The target was a heavy-metal-associated domain-containing protein from Chitinophaga, possibly a single domain of it.

Target sequence: MKNQIFNVPTMKSAHCQATVTKAIEAVEGAGIQHIGPGTVTVTLASDDLQETVFTAIEKAGYRVHLNEQ

Starting antibody Fv, numbered sequentially along each chain: VH: QVQLQQSGAELARPGASVKLSCKASGYTFTDYFINWVKQRTGQGLEWIGEIYPKDGDAYYNEKFKGKATLTADKSSSTAYMQLSSLTSEDSAVYFCTREEFSERRPEYGLDYWGQGTLVTVSA VL: QAVVTQESALTTSPGETVTLTCRSSTGAEDIEFLGNWVQEKPDHLFTGLIGGGFRRRPGVPARFSGSLIGDKAALTITGAQTEDEAIYFCALRHLGVLVFGGGTKLTVL

Modelled complex:
């Protein structure tokens, strides 16, 4: 299990956070540790799920970037 | 009417730095990403990076990390790109372009483009 | 890294229908949602044409349309005009990186 921070600068409102939550929760092996305006921390069962989560957020309509930390 | 007005041509020596500007008008500057694109003669387009003026956060193509620095000034609705440690490989036309992107719709595309800024690096 | 492939050149005539294609190494679905089409005319005049979901930008002539054809994205010009002579780029954002195709030079004779 690994925690990965995603920057989602266009996700500010509670509605946006709920939409991103649903997109991430649809990915098997991914769970939300924390979500707030502009960021989400995702628990990943394996490292290869990182790209799957990234793309799921993008296709939900949000710009996403990886936190380098 | 949306417009991106870029600064004038630059002539520089190797090792110098230049700072290019992109002044936006006709829309809410802080609501849209500004992307920067490089075009060398006879070569295609290369994405340098983007900046979200609302937060000032910039994101880079790995190839251009350390080469390009993106900033934005909300008060003047102007985006900037600084190119450092110039070499002949940096000689190109550089464009700023607005990416239509909203919380309700994914990327609508690179809709408006600046006129380009020619950078020439010569010994 | 994603690779975006386009025809290097196509020739058409005024009034003809022409289709430009764009293939992504990441698959056609990515082009539909995260891709776009841009036109370059002489003296570096760039204009966005088609955005995500193949949505035509406001003000772009209705003769331009985007679609999927098999595993490729397509830009179709129905009834090409001489002013459509230009270079057309397909662009795709993949994992945060914006990737351009090599561009298709369209000649209208």
């Amino acid at each position: 299990m690994k925690n990965q921070i995603f920057n989602v600068p266009t996700m500010k409102s509670a509605h946006c956070q709920a939409t991103v939550t649903k997109a991430i929760e649809a990915v098997e092996g991914a769970g939300i540790q924390h979500i707030g305006p502009g960021t989400v921390t995702v628990t990943l069962a394996s490292d290869d799920l990182q790209e799957t989560v990234f793309t799921a957020i993008e296709k939900a309509g949000y710009r996403v970037h990886l936190n380098e930390q | 009417q949306v417009q991106l007005q870029q600064s004038g041509a630059e002539l520089a020596r190797p090792g110098a730095s230049v700072k290019l500007s992109c002044k936006a008008s006709g829309y809410t500057f802080t609501d849209y990403f500004i992307n920067w694109v490089k075009q060398r003669t006879g070569q295609g387009l290369e994405w340098i990076g983007e900046i979200y003026p609302k937060d000032g956060d910039a994101y880079y193509n790995e190839k251009f990390k350390g080469k390009a620095t993106l900033t934005a000034d909300k008060s003047s609705s102007t985006a900037y790109m600084q190119l450092s440690s110039l070499t002949s490989e940096d000689s190109a036309v550089y464009f700023c372009t607005r990416e239509e992107f909203s919380e309700r719709r994914p990327e609508y595309g690179l809709d408006y483009w600046g006129q380009g800024t020619l950078v020439t690096v010569s010994a | 890294q994603a690779v975006v492939t386009q025809e290097s050149a196509l020739t058409t005539s005024p009034g003809e229908t022409v289709t430009l294609t764009c293939r992504s190494s990441t698959g056609a679905e990515d082009i539909e949602f995260l891709g776009n089409w841009v036109q370059e005319k002489p003296d570096h005049l760039f204009t966005g044409l088609i955005g995500g979901g193949f949505r035509r930008r406001p003000g772009v002539p209705a003769r331009f349309s985007g679609s999927l054809i098999g595993d490729k994205a397509a830009l179709t010009i129905t009834g090409a005009q001489t002013e459509d002579e230009a270079i057309y780029f397909c662009a795709l954002r993949h994992l945060g990186v914006l990737v351009f195709g090599g561009g298709t030079k369209l000649t209208v004779l």

All structures and binding effects here came from computation rather than experiment.

## Heavy Y52F + light G96L

Heavy Tyr52 lay against target Pro9 and Thr10, and the backbone of light Gly96 hydrogen-bonded to target Glu58. Modeling suggested that, with both mutations, the binder lost much affinity. No reliable pose emerged. Either the missing hydroxyl or the bulk replacing glycine could have been responsible.

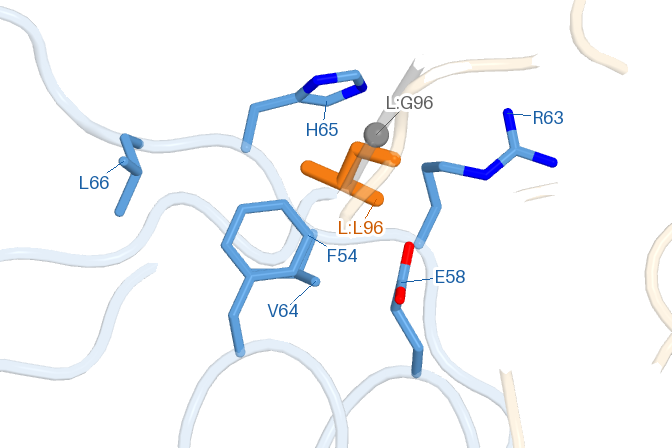
Light G96L overlaid on the parent's pose near target Phe54, Glu58 and His65, with the old side chain gray, the new one orange and target residues blue. Dashes in these pictures mark polar contacts in a single prediction; a bond that most other predictions lack is treated as absent in the text.

## Heavy E103V + light F54N

Heavy Glu103, in CDR-H3, rested against target Cys16, while light Phe54 had no stable target contact. In summary, the pair was a predicted setback. The mutant could not be placed with confidence, leaving the cause open.

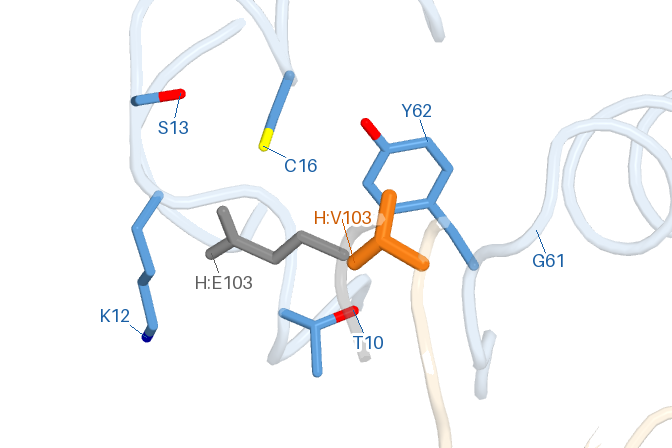
Heavy E103V with target Lys12, Cys16 and Tyr62.

## Heavy Y59N + heavy E99T + light G96W

Heavy Tyr59 contacted target His65, heavy Glu99 formed a salt bridge with target Arg63, and light Gly96 bonded to target Glu58. These mutations weakened predicted affinity, and the pose was uncertain. Losing an aromatic ring, losing a charge partner and crowding the glycine site were all plausible costs.

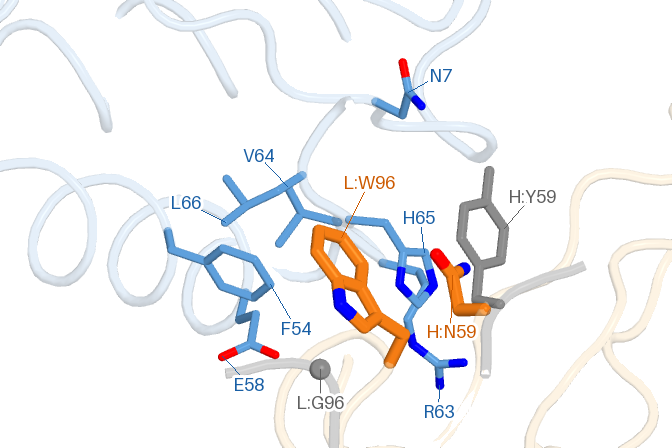
Light G96W and heavy Y59N overlaid on the parent's pose near target Asn7, Glu58 and His65.

## Heavy F101H + light L95P

Heavy Phe101 sat among target Thr10, Gly61, Tyr62 and Arg63, and light Leu95 met target Glu51 and Phe54. Carrying both mutations, the binder was impaired in modeled binding relative to the parent. No dependable pose was found. Histidine is more polar than phenylalanine and proline constrains a loop, so either nonpolar contact may have suffered.

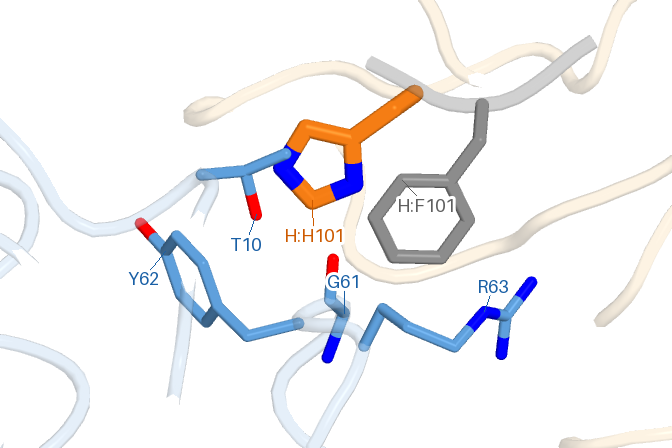
Heavy F101H with target Thr10, Gly61, Tyr62 and Arg63.

## Heavy K54E + heavy E103V

Heavy Lys54, in CDR-H2, had no lasting target contact, and heavy Glu103 touched target Cys16. With these mutations, binding was predicted to improve, and the mutant became the parent.

Heavy Glu54 grazed target Lys12, and heavy Val103 lay against target Lys59. Heavy Ser102 and Arg104 gained hydrogen bonds to the backbones of target Gly61 and Lys59, respectively. The charge reversal probably suited Lys12, although neither mutation was tested alone.

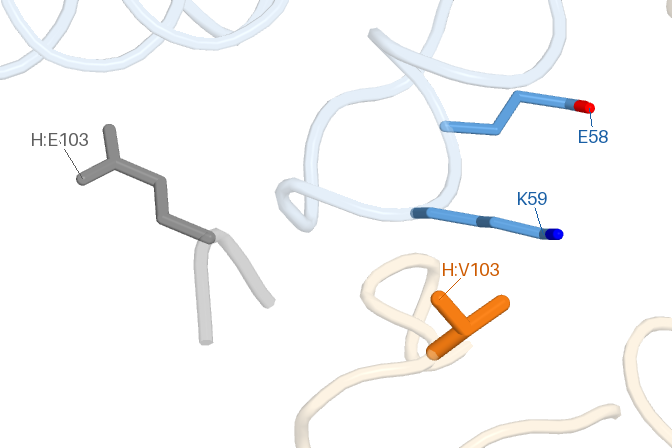
Heavy E103V near target Glu58 and Lys59, with the old binder overlaid on the new pose.

## Heavy E54K + heavy R104E + light I31D

Heavy Glu54 skimmed target Lys12, heavy Arg104 bonded to the backbone of target Lys59, and light Ile31 had no regular contact. The combination severely impaired computed binding and gave no trustworthy pose. Restoring lysine near Lys12 may have caused repulsion, and glutamate could not donate a side-chain hydrogen bond as arginine can.

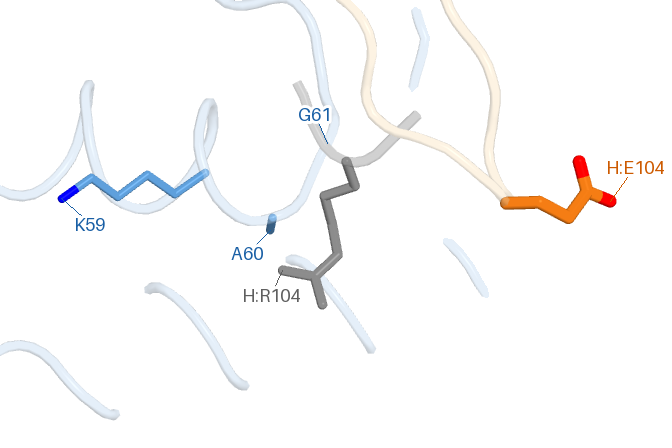
Heavy R104E overlaid on the parent's pose near target Lys59, Ala60 and Gly61.

## Heavy R104Y + light L34I + light L95E

Heavy Arg104 bonded to target Lys59, light Leu34 brushed target Glu58, and light Leu95 contacted target Glu51 and Phe54. Modeling indicated a large loss of affinity, with no convincing pose. One possible cause was the new acid at light position 95, which would have faced Glu51 and a nonpolar ring.

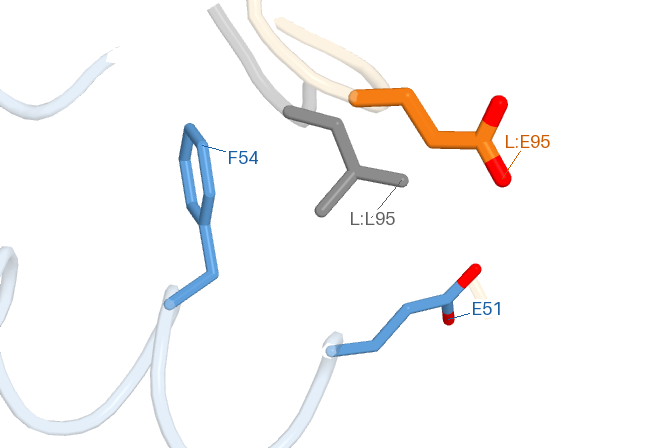
Light L95E overlaid on the parent's pose near target Glu51 and Phe54.

## Light I31D + light E32A

Neither light Ile31 nor light Glu32, both in CDR-L1, touched the target consistently. The predicted result was a major setback. Light Asp31 only just reached target Lys59, the pose shifted, and heavy Ser102 and Val103 lost their contacts with target Gly61 and Lys59. The original residues may have supported the interface indirectly.

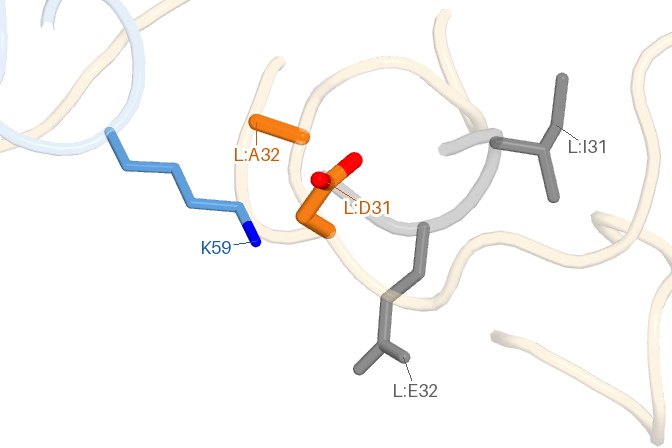
Light I31D and E32A near target Lys59, with the old binder overlaid on the new pose.

## Heavy E100Y + heavy S102V + light L34P

Heavy Glu100 had no stable contact, heavy Ser102 hydrogen-bonded to target Gly61, and light Leu34 lightly touched target Glu58. The mutations lowered predicted affinity.

Heavy Val102, lacking a hydroxyl, only grazed Gly61, and neither other new residue engaged the target. Heavy Val103 and Arg104 released target Lys59. These losses apparently outweighed gains elsewhere, including a salt bridge from heavy Lys65 to target Glu68.

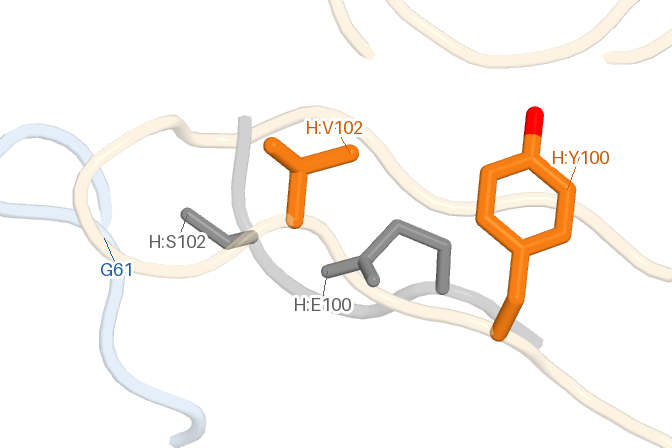
Heavy S102V and E100Y with target Gly61.

## Light F54N + light R55S

Light Phe54 and Arg55, in CDR-L2, made no persistent target contact. The mutant was much weaker than the parent in modeled binding. The replacements made no contact either, and light Glu29 lost its salt bridge to target Lys59. The contacts did not explain so large a drop.

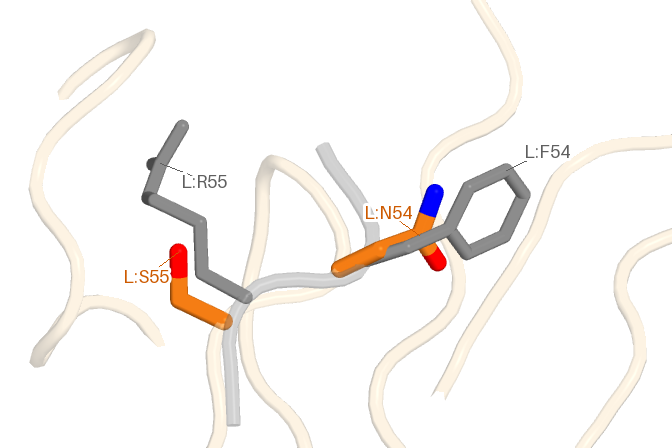
Light F54N and R55S, with the old binder overlaid on the new pose and no target residue close enough to draw.

## Heavy E50Y + heavy Y52K

Heavy Glu50 paired with target Arg63 and hydrogen-bonded to target His65, while heavy Tyr52 covered target Pro9 and Thr10. If both mutations were made, binding would probably be badly compromised, the model indicated.

Heavy Tyr50 touched Arg63 and bonded to His65 but could not form the salt bridge. Heavy Lys52 traded ring packing for a hydrogen bond to the Pro9 backbone, and CDR-H3 contacts loosened. The new bond seemed a poor substitute for what was lost.

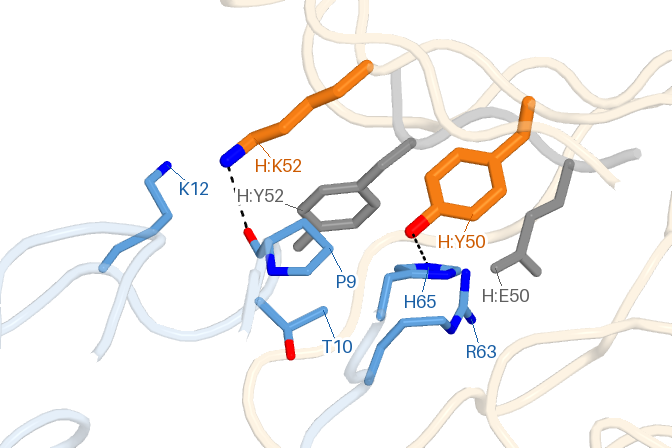
Heavy E50Y and Y52K with target Pro9, Thr10, Arg63 and His65.

## Light L34R + light G96Y

Light Leu34 brushed target Glu58, and light Gly96 now skimmed target Phe54, Val64 and His65. The pair impaired computed binding.

Light Arg34 formed a salt bridge with Glu58, and light Tyr96 lay against target His65 and Leu66. However, heavy Phe33 and Phe101 left target Thr10, and heavy Ser102 lost its bond to target Gly61. The larger side chains may have unsettled the heavy chain's fit.

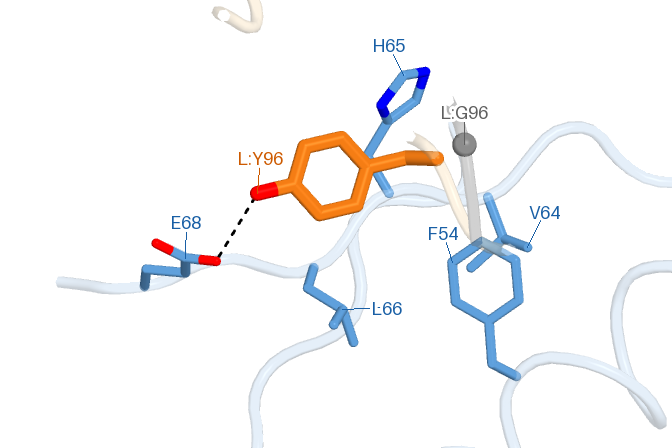
Light G96Y with target Phe54, His65 and Leu66.

## Heavy D57S + heavy R104G + light E29A

Heavy Asp57 had no regular contact, heavy Arg104 bonded to the backbone of target Lys59, and light Glu29 formed a salt bridge with the same lysine. Modeling suggested that the binder gained affinity, and all three mutations were carried forward.

Heavy Ser57 grazed target Pro9, and light Ala29 made no contact. Heavy Gly104 formed a backbone-to-backbone hydrogen bond with target Gly61, whose contact with heavy Ser102 faded. Heavy Val103 moved to target Tyr62, and light Phe33 met target Glu58. Glycine may have let CDR-H3 settle differently, though its contribution was not isolated.

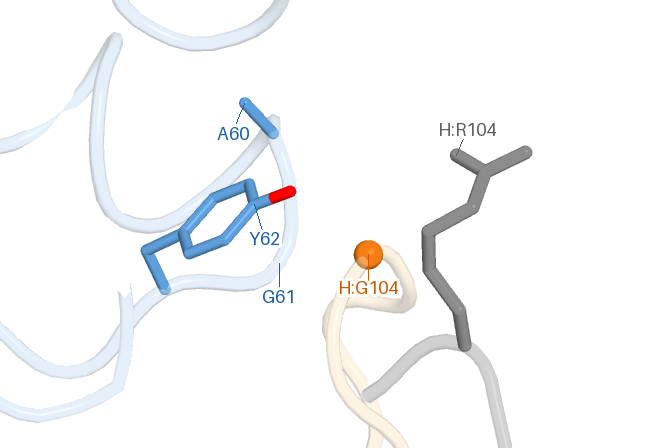
Heavy R104G near target Ala60, Gly61 and Tyr62, with the old binder overlaid on the new pose.

## Heavy S57E + light E32A

Heavy Ser57 lightly touched target Pro9, and light Glu32 by now formed a salt bridge with target Lys59. The mutant was a setback in the predictions. Neither replacement held a contact, and heavy Asp55 lost its salt bridge to target Lys12. Losing charge pairs at both lysines was a likely cause.

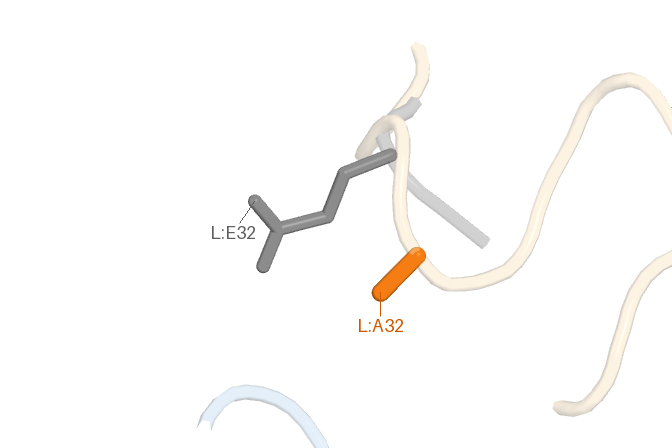
Light E32A, with the old binder overlaid on the new pose and no target residue close enough to draw.

## Heavy Y59F + heavy E100Y + light F33R

Heavy Tyr59 contacted target His65, heavy Glu100 had no stable contact, and light Phe33 lay against target Glu58 and Lys59. These mutations raised predicted affinity, making this mutant the parent.

Heavy Phe59 reached target Asn7 and Pro9 as well as His65, and light Arg33 formed a salt bridge with Glu58. Heavy Tyr100 did not engage the target. Broader ring packing and the new charge pair probably helped, but their shares were unknown.

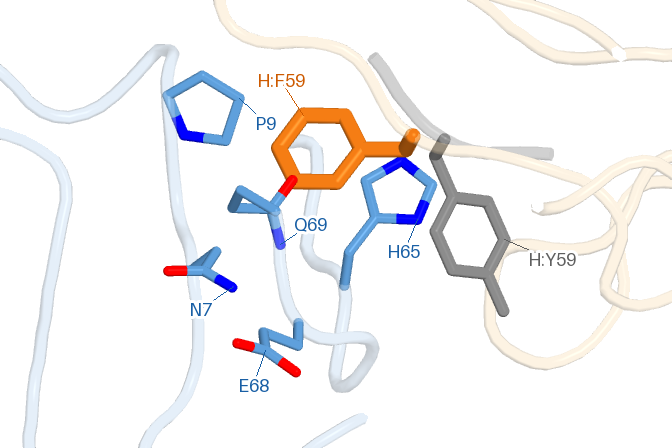
Heavy Y59F with target Asn7, Pro9 and His65.

## Heavy F33Y + heavy E50D + heavy G104N

Heavy Phe33 contacted target Pro9, Thr10 and Arg63, heavy Glu50 bound target Arg63 and His65, and heavy Gly104 bonded to target Gly61. Relative to the parent, modeled binding fell sharply.

Heavy Tyr33 bonded to His65 but left Pro9 and Thr10. The shorter heavy Asp50 kept only the Arg63 salt bridge, heavy Asn104 lost the backbone bond, and heavy Phe59 left target Asn7 and Pro9. Even conservative changes appeared to disturb this close fit.

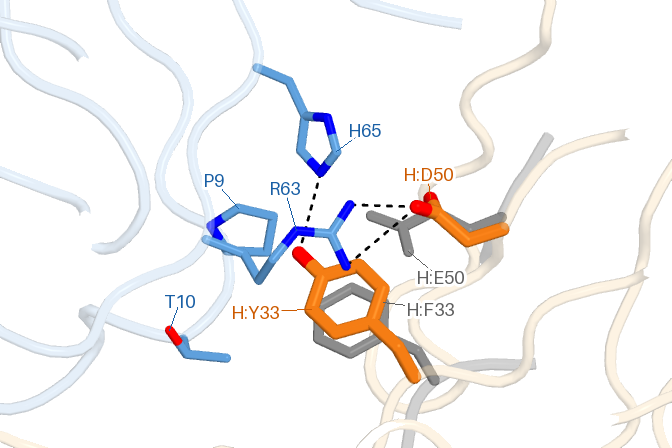
Heavy F33Y and E50D with target Pro9, Thr10, Arg63 and His65.

## Heavy E50Q + heavy F101W + light R93Y

Heavy Glu50, heavy Phe101 and light Arg93 all met target Arg63, the last despite their like charges. With these mutations, binding was expected to be greatly compromised.

Heavy Gln50 still bonded to target His65 but lost the salt bridge, heavy Trp101 lost contact with target Thr10, and light Tyr93 stayed against Arg63. Relieving the repulsion apparently did not offset those losses.

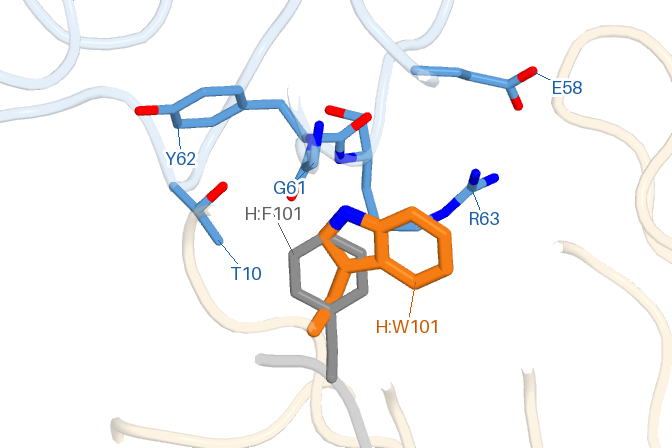
Heavy F101W with target Thr10, Gly61, Tyr62 and Arg63.

## Heavy S102V + heavy V103G

Heavy Ser102 grazed target Gly61, and heavy Val103 rested against target Tyr62. The pair improved computed binding and was kept.

Heavy Val102 made no stable contact, and heavy Gly103 only brushed Gly61. The gains lay elsewhere: heavy Glu50 settled against target His65, heavy Phe59 reached target Glu68, and heavy Ala58 formed a backbone-to-backbone bond with target Gln69. A more flexible CDR-H3 may have allowed this. Unlike in the earlier S102V mutant, the serine had no hydrogen bond to the target to lose.

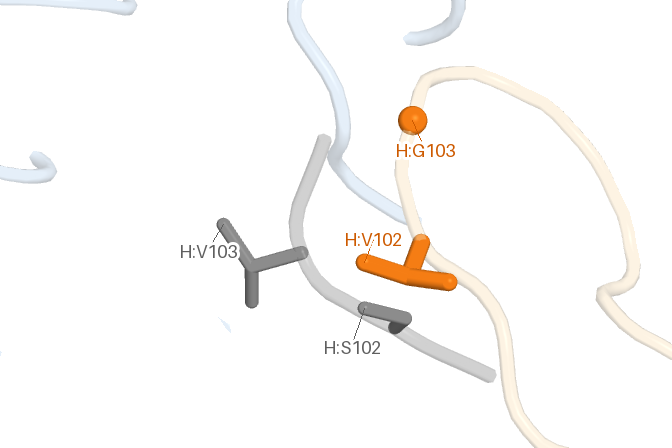
Heavy V103G and S102V, with the old binder overlaid on the new pose and no target residue close enough to draw.

## Final design and target preferences

The last mutant was the best overall, with a confidently modeled interface and far better predicted binding than the start. It carried heavy K54E + D57S + Y59F + E100Y + S102V + E103G + R104G and light E29A + F33R.

Final sequence: VH: QVQLQQSGAELARPGASVKLSCKASGYTFTDYFINWVKQRTGQGLEWIGEIYPEDGSAFYNEKFKGKATLTADKSSSTAYMQLSSLTSEDSAVYFCTREYFVGGRPEYGLDYWGQGTLVTVSA VL: QAVVTQESALTTSPGETVTLTCRSSTGAADIERLGNWVQEKPDHLFTGLIGGGFRRRPGVPARFSGSLIGDKAALTITGAQTEDEAIYFCALRHLGVLVFGGGTKLTVL

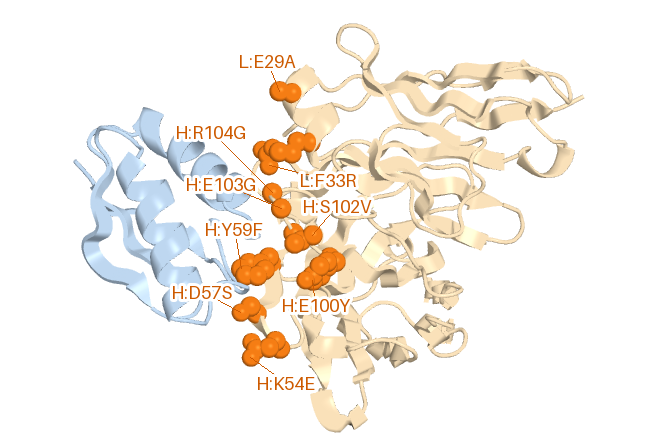
The final complex, with the target pale blue, the binder pale orange and side chains that differ from the start as orange spheres.

Mutations always came in groups, so preferences at single positions remained inferences. The predictions favored acids at heavy 50 and 99 facing target Arg63, with glutamate at 50 also reaching target His65. They likewise favored acids at heavy 54 and 55 for target Lys12, and arginine at light 33 for target Glu58.

Aromatic rings supplied much of the packing: heavy Phe33 and Tyr52 at target Pro9 and Thr10, heavy Phe59 from target Asn7 and Pro9 to His65 and Glu68, and heavy Phe101 across target Gly61 to Arg63. Leucines at light 34 and 95 suited the target helix bearing Glu51, Phe54 and Glu58, and glycines were favored at heavy 103 and 104.

The predictions argued against replacing heavy Glu50, Tyr52 or Phe101, adding bulk at light Gly96, or putting an acid or proline at light 95. Mutants carrying light I31D, E32A or F54N also consistently fared worse, so residues with little direct contact were not necessarily safe to change.